Side-chain substitutions in a minibinder against a Uma2 family endonuclease

Target, a Uma2 family endonuclease from an Anaerolineae bacterium (possibly one domain of it): MAIQQKITAAEFWEISQLAENRDRPLELINGEIEEMASNPRASKQAMNLGRHILNYLDNNDIGHITGEAGGYIMDDDNTFAPDVAFISYLRQRELPKTGFNPIQPDLAAEFVSPSDLKDPKRRIFKKLETYQALRVPLVWYFYPERQEVEIYRPDQPTETLGIDGVLNGGDVLPGFSLPIKQIFKS

Starting design, a 66-residue minibinder: DSRRELLQRVMQVLRRQNPGMSRREAIRELAPFFEMLRRHNARDPEGRRRLAEEFLRRLRRRRRRR

This is the structural model for those sequences.
Amino acid sequence: MAIQQKITAAEFWEISQLAENRDRPLELINGEIEEMASNPRASKQAMNLGRHILNYLDNNDIGHITGEAGGYIMDDDNTFAPDVAFISYLRQRELPKTGFNPIQPDLAAEFVSPSDLKDPKRRIFKKLETYQALRVPLVWYFYPERQEVEIYRPDQPTETLGIDGVLNGGDVLPGFSLPIKQIFKS
Amino acid sequence: DSRRELLQRVMQVLRRQNPGMSRREAIRELAPFFEMLRRHNARDPEGRRRLAEEFLRRLRRRRRRR
Repeated sequence: MAIQQKITAAEFWEISQLAENRDRPLELINGEIEEMASNPRASKQAMNLGRHILNYLDNNDIGHITGEAGGYIMDDDNTFAPDVAFISYLRQRELPKTGFNPIQPDLAAEFVSPSDLKDPKRRIFKKLETYQALRVPLVWYFYPERQEVEIYRPDQPTETLGIDGVLNGGDVLPGFSLPIKQIFKS
Repeated sequence: DSRRELLQRVMQVLRRQNPGMSRREAIRELAPFFEMLRRHNARDPEGRRRLAEEFLRRLRRRRRRR
């Protein structure tokens, strides 16, 4: 039995519902189940971002936002729970009452921790490869230690913004604008 | 769901019979069990139960030799 045997998204769901795994931060990354570390600073920064997007959505009711507990089936080999995700009503009117969301988000945001940078499996960056391969319209990779964000859009070069930059929602969150410094303030 | 109940039991037995095995290791061991279920196309509950017993027996032998 090789450790390289992969499981499907359906099998991952079954495993995630077992009593021992309830409330564990599990993700399926390239067919392998990974338990992602939890970090209070990253959680606070993700909530700061989420708050600003929710404020925007109060006046631009165009979709759903989810936090780190919301899982999205990306493909058969990948089910992710981005730190913050958004999916428009045009793609999905209602979030499922049970289970993982059946389609990928329009925006995925990840906060890269020092332990992610030291991860020999490079799991957070394997997730980035999947986001790019599946052409997720907008991906934000926040680097709190460097006070930077990398912005990924299909068929566009990576954009990097520093502390004095302003995040733009593009076509995904039209008119959304957020100074980077407001996300990283502790 | 009898399939979920079987998986829950396999996980519990796996952890009890291998006290040094972490939850993460036990989860990883479920991948070859799923492969066994797929390979034998076990649709009936009794067939799945027999495969689970065989899987657990093979794992115990493998770990004792190491």

The site combines a hydrophobic patch on the target (I7, I15, L18, I33) with acidic residues (E11, E14, E20, E35). Helix 1 of the starting binder runs past target E14, Q17, L18 and E20, while helix 2 covers target I7, I15 and I33 and reaches Q5, E11 and E35. All structures and binding effects here come from computation, not from measurement. Substitutions always refer to the binder, and each variant is compared with the working design, the best one up to that point.

1. Relative to the starting design, Q12Y/E35S is predicted to bind about the same. Position 12, on helix 1, makes no lasting target contact as either glutamine or tyrosine. On helix 2, binder E35 rests against target Q5, and serine replaces that contact with a hydrogen bond, apparently an even trade. Neither substitution is kept.

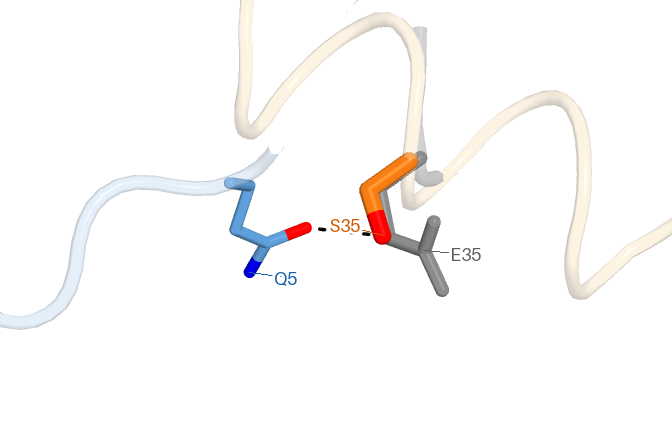
E35S beside target Q5, with the old side chain in gray, the new one in orange and target residues in blue. Only one of the repeated predictions is pictured each time, with dashes for its possible hydrogen bonds; some don't hold up in repeat predictions, and the text doesn't count them.

2. Applied to the working design, R38E is predicted to disfavor binding. Binder R38, on helix 2, forms a salt bridge with target E11, and the variant cannot be placed reliably on the target. Reversing the charge likely turns an attraction into a repulsion. R38 stays.

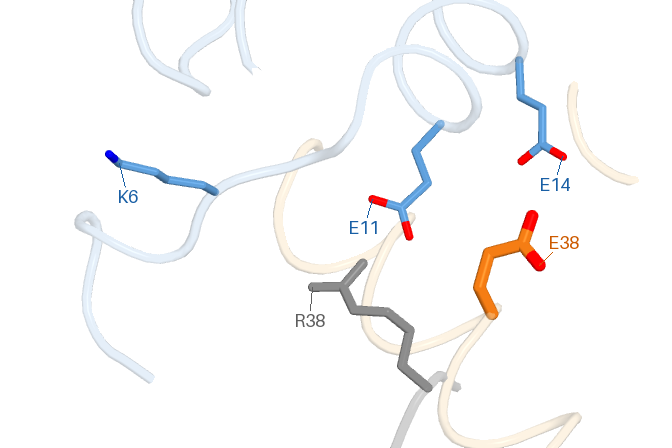
R38E, overlaid on the earlier pose, with target K6, E11 and E14.

3. The E35F variant is expected to bind more weakly than the working design. Binder E35 touches target Q5, but with phenylalanine the model finds no dependable arrangement. Since serine was tolerated in variant 1, this polar spot may accept a small or hydrophilic side chain more readily than a bulky ring. The change is dropped.

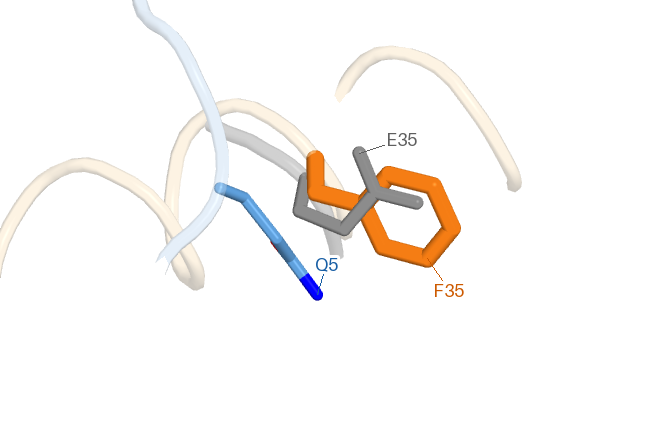
E35F beside target Q5.

4. Relative to the working design, L30A is predicted to bind worse. Binder L30, on helix 2, lies against target I15, and the alanine variant has no well-defined position on the target. Shortening the side chain may leave a gap at the hydrophobic patch or loosen the binder's own helical packing. Leucine is retained.

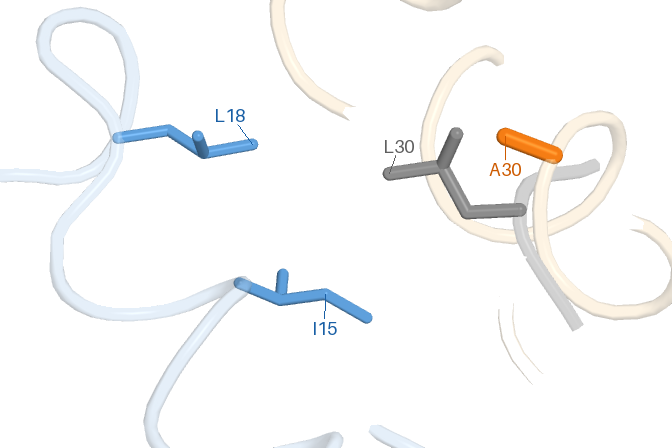
L30A, overlaid on the earlier pose, with target I15 and L18.

5. The pair R3H/F34T is expected to disfavor binding. Binder R3, on helix 1, lies along target E14 and forms a salt bridge with it, while F34, on helix 2, covers target I7, E11 and I15. The variant's placement is uncertain. Histidine is shorter than arginine and mostly uncharged, and threonine offers far less nonpolar surface than phenylalanine, so either could be responsible. Both are discarded.

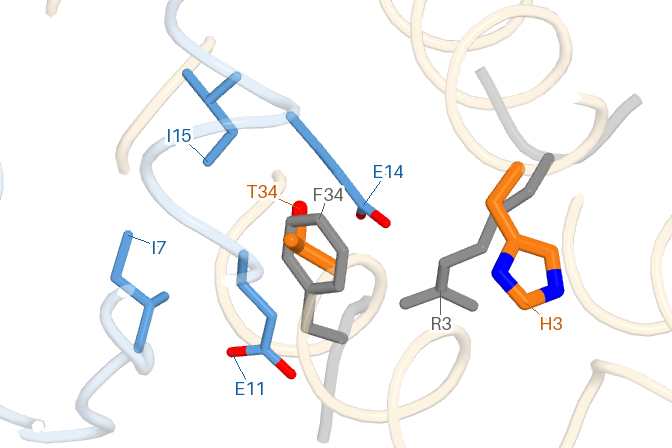
R3H/F34T, overlaid on the earlier pose, with target I7, E11, E14 and I15.

6. R4L/R38E is predicted to show weaker binding than the working design. Binder R4, on helix 1, contacts target Q17, and R38 pairs with target E11. No reliable complex emerges for the variant. R38E alone was already unfavorable, so the result says little about leucine at position 4. The working design is unchanged.

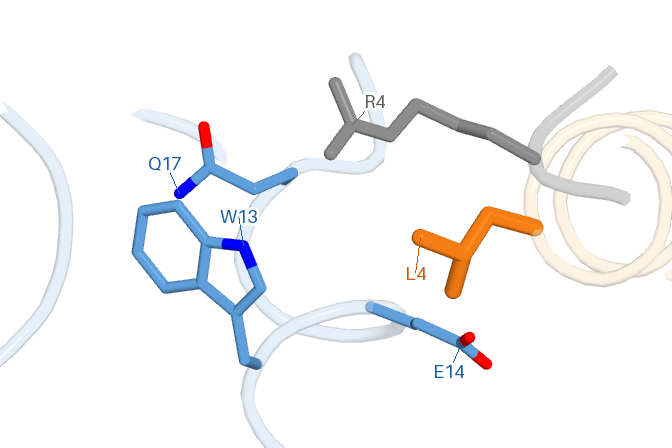
R4L, overlaid on the earlier pose, with target W13, E14 and Q17.

7. Relative to the working design, M11S is expected to bind better. Binder M11, on helix 1, leans against target E20, whereas serine donates a hydrogen bond to it. A hydroxyl is plausibly a better neighbor for this acidic residue than a nonpolar chain. Binder R23 also trades its packing against target E20 for a hydrogen bond to that residue's backbone. Binder L30 loses touch with target I15, suggesting that this contact is not itself essential. M11S is carried forward.

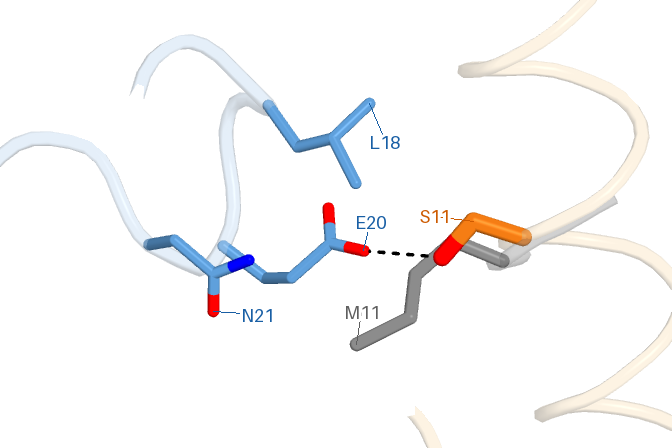
M11S with target L18, E20 and N21.

8. Applied to the working design, F34V/R38D is predicted to disfavor binding strongly. Binder F34 sits against target E11 and I15, beside the salt bridge from R38 to target E11. The variant has no trustworthy binding geometry. Valine would cover less of the surface and aspartate would put acid next to acid, but their effects cannot be separated. Neither is adopted.

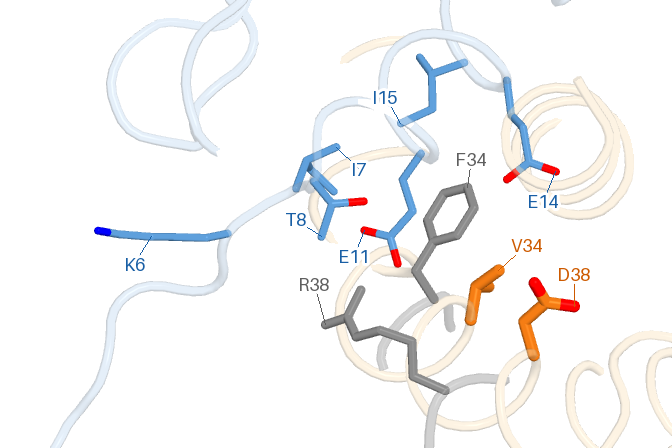
F34V/R38D, overlaid on the earlier pose, with target K6, I7, T8, E11, E14 and I15.

9. The R23H/R24K variant is expected to bind more strongly than the working design. Binder R23, on helix 2, hydrogen-bonds to target N21 and the E20 backbone and forms a salt bridge with target E35, but it also presses against the like-charged target R24. Histidine gives up the salt bridge and the backbone bond, keeps the bond to N21, nestles against target E20 and R24, and hydrogen-bonds to the latter. Binder R24, which by now pairs with target E34 near the positive K121 and R123, keeps those same partners as lysine. Binder I27 shifts its contact from target I15 to N21. Relief of repulsion at position 23 is a plausible explanation, though neither change is tested alone. Both are carried forward.

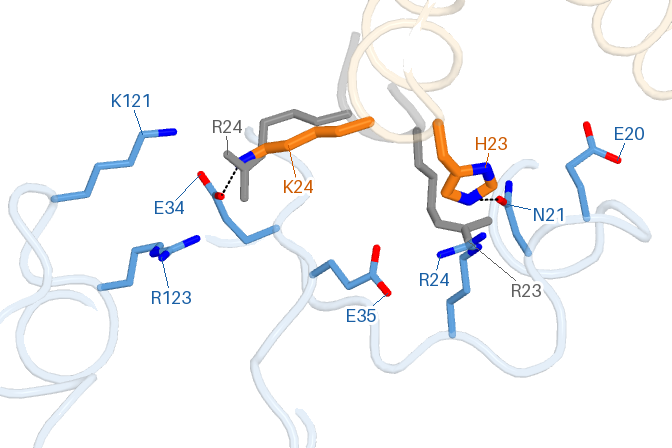
R23H/R24K with target E20, N21, R24, E34, E35, K121 and R123.

10. Relative to the working design, R4L/R38S is predicted to bind far worse. Binder R4 only grazes target Q17, while R38 still holds its salt bridge to target E11. The variant cannot be positioned with any certainty. Serine introduces no negative charge, so merely losing the arginine may be costly, although leucine at position 4 could contribute. The pair is set aside.

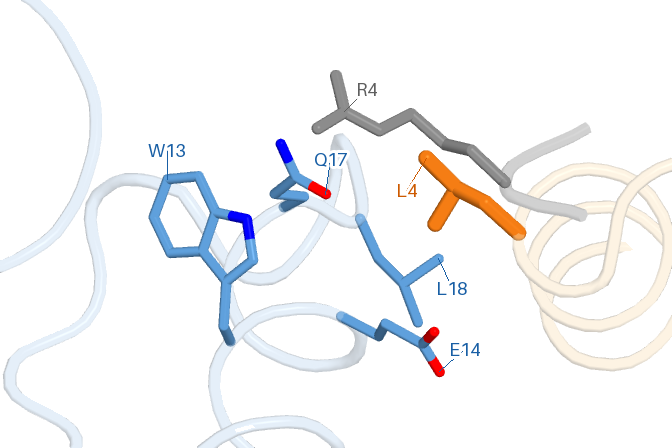
R4L with target W13, E14, Q17 and L18.

11. Applied to the working design, R3V is predicted to disfavor binding. Valine loses both the packing and the salt bridge that binder R3 makes with target E14, and finds no stable partner. Binder R4 takes over those interactions and L7 gains contact with target I15, while F34 loses contact with E14. The rearrangement apparently fails to compensate, which points to a need for a long, positive side chain at position 3. R3 stays.

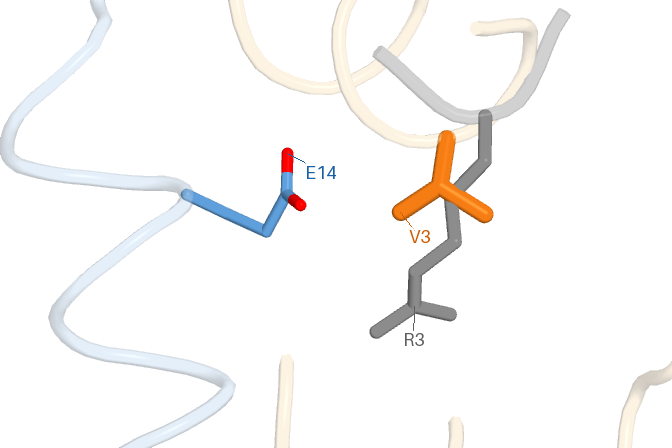
R3V beside target E14.

12. The R4M variant is expected to show stronger binding than the working design. Where arginine only brushes target Q17, methionine lies across target E14, Q17 and L18. Its flexible, nonpolar chain seems well suited to the leucine and to the aliphatic parts of the other side chains. This appears to outweigh the loss of contact between binder L7 and target L18, and between binder A31 and target Q5. R4M is carried forward.

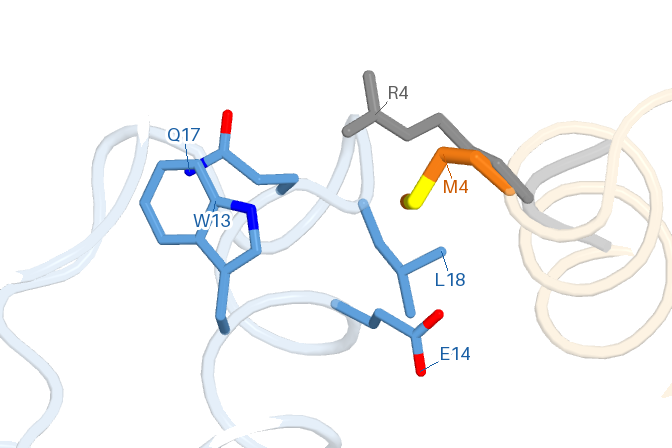
R4M with target W13, E14, Q17 and L18.

13. Relative to the working design, M4D/R38K is predicted to bind much worse. Binder M4 covers target E14, Q17 and L18, and R38 both touches and pairs with target E11. The variant yields no credible complex. Aspartate would remove nonpolar contact and bring a negative charge near target E14, while lysine keeps the positive charge but lacks arginine's broad hydrogen-bonding group. Whether lysine alone would serve remains open, and neither change is kept.

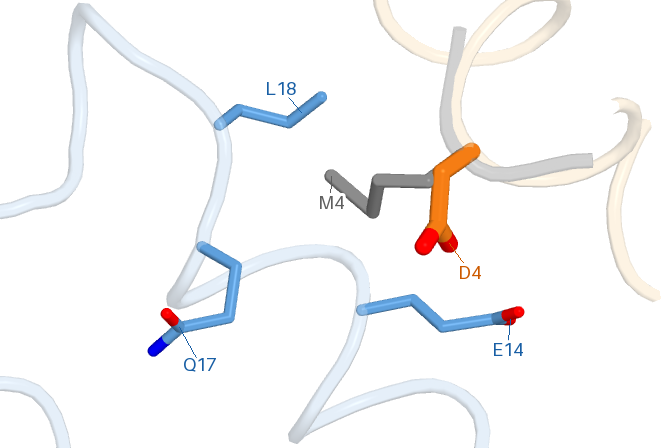
M4D, overlaid on the earlier pose, with target E14, Q17 and L18.

14. Applied to the working design, K24I/I27L is predicted to favor binding. Isoleucine at binder position 24 gives up the salt bridge to target E34, escapes the like charges of target K121 and R123, and settles against target I33 and E34. At position 27, also on helix 2, leucine keeps the contacts with target N21 and I33 and adds I15 and L26. Binder R28 now forms a salt bridge with target E34 and a hydrogen bond to the I33 backbone, and binder L7 regains target L18. The gain likely reflects fuller hydrophobic coverage with a salt bridge preserved, but cannot be assigned to either substitution. Both are carried forward.

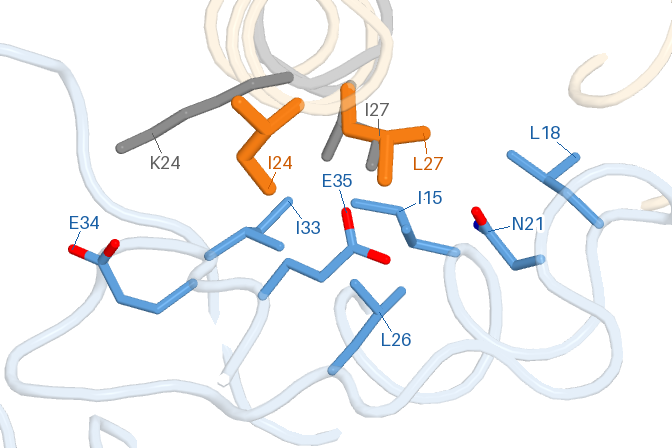
K24I/I27L with target I15, L18, N21, L26, I33, E34 and E35.

15. R28F/F34V is expected to bind far more weakly than the working design. Phenylalanine at position 28, on helix 2, loses the bonds to target E34 and the I33 backbone and touches target Q4 instead. Valine at position 34 still reaches target E11 and I15, though with a smaller side chain. Binder I24 comes away from target I33 and E34, binder R3 no longer lies against target E14, and binder E35 approaches the like-charged target E11. The disruption is widespread, and the share of each substitution is unknown. Both are discarded.

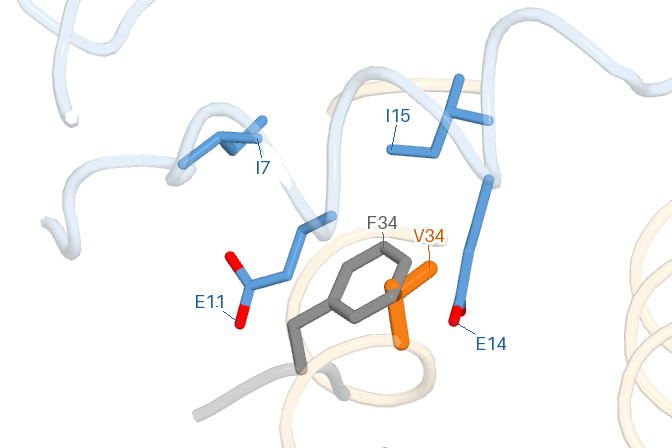
F34V with target I7, E11, E14 and I15.

16. Relative to the working design, R28V is predicted to bind worse. Valine makes no persistent target contact, so the salt bridge to target E34 and the hydrogen bond to the I33 backbone disappear. Binder I24 again leaves target I33 and E34, this time for target E35. Arginine thus seems to hold this part of helix 2 against the target strand, a benefit that outweighs its nearness to target K121 and R123. R28 stays.

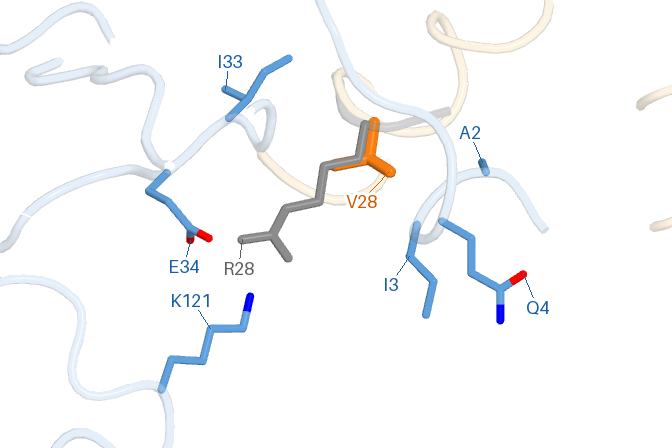
R28V with target A2, I3, Q4, I33, E34 and K121.

The best design overall is variant 14, which differs from the start by R4M/M11S/R23H/R24I/I27L. It is predicted to bind far better than the starting design, and its interface is modelled with confidence.

Final design: DSRMELLQRVSQVLRRQNPGMSHIEALRELAPFFEMLRRHNARDPEGRRRLAEEFLRRLRRRRRRR

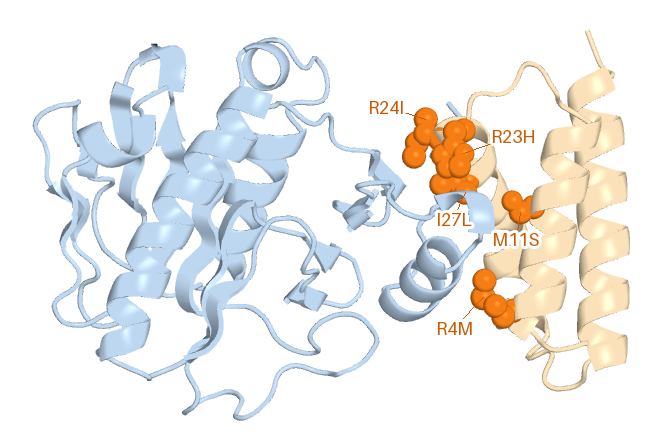
The final complex, with the target in pale blue, the binder in pale orange and side chains that differ from the start as orange spheres.

For this target, the predictions favor a nonpolar center ringed by arginines that pair with glutamates: binder R3 with target E14, R38 with E11, and R28 with E34. Within that ring they favor methionine at position 4 over target L18, and isoleucine at 24 together with leucine at 27 over the patch around target I33 and I15. They also support keeping L30 and F34, although F34 is only ever changed alongside another residue. Near target E20, N21 and R24 they favor compact hydrogen-bonding side chains, namely serine at 11 and histidine at 23, the latter tested only in a pair. Binder Q8 and R15 also engage target E20 in the final model but are not varied. The predictions argue against acidic residues facing target E11 or E14, nonpolar replacements for the paired arginines, smaller side chains over the hydrophobic patch, and a bulky aromatic ring at position 35 beside target Q5.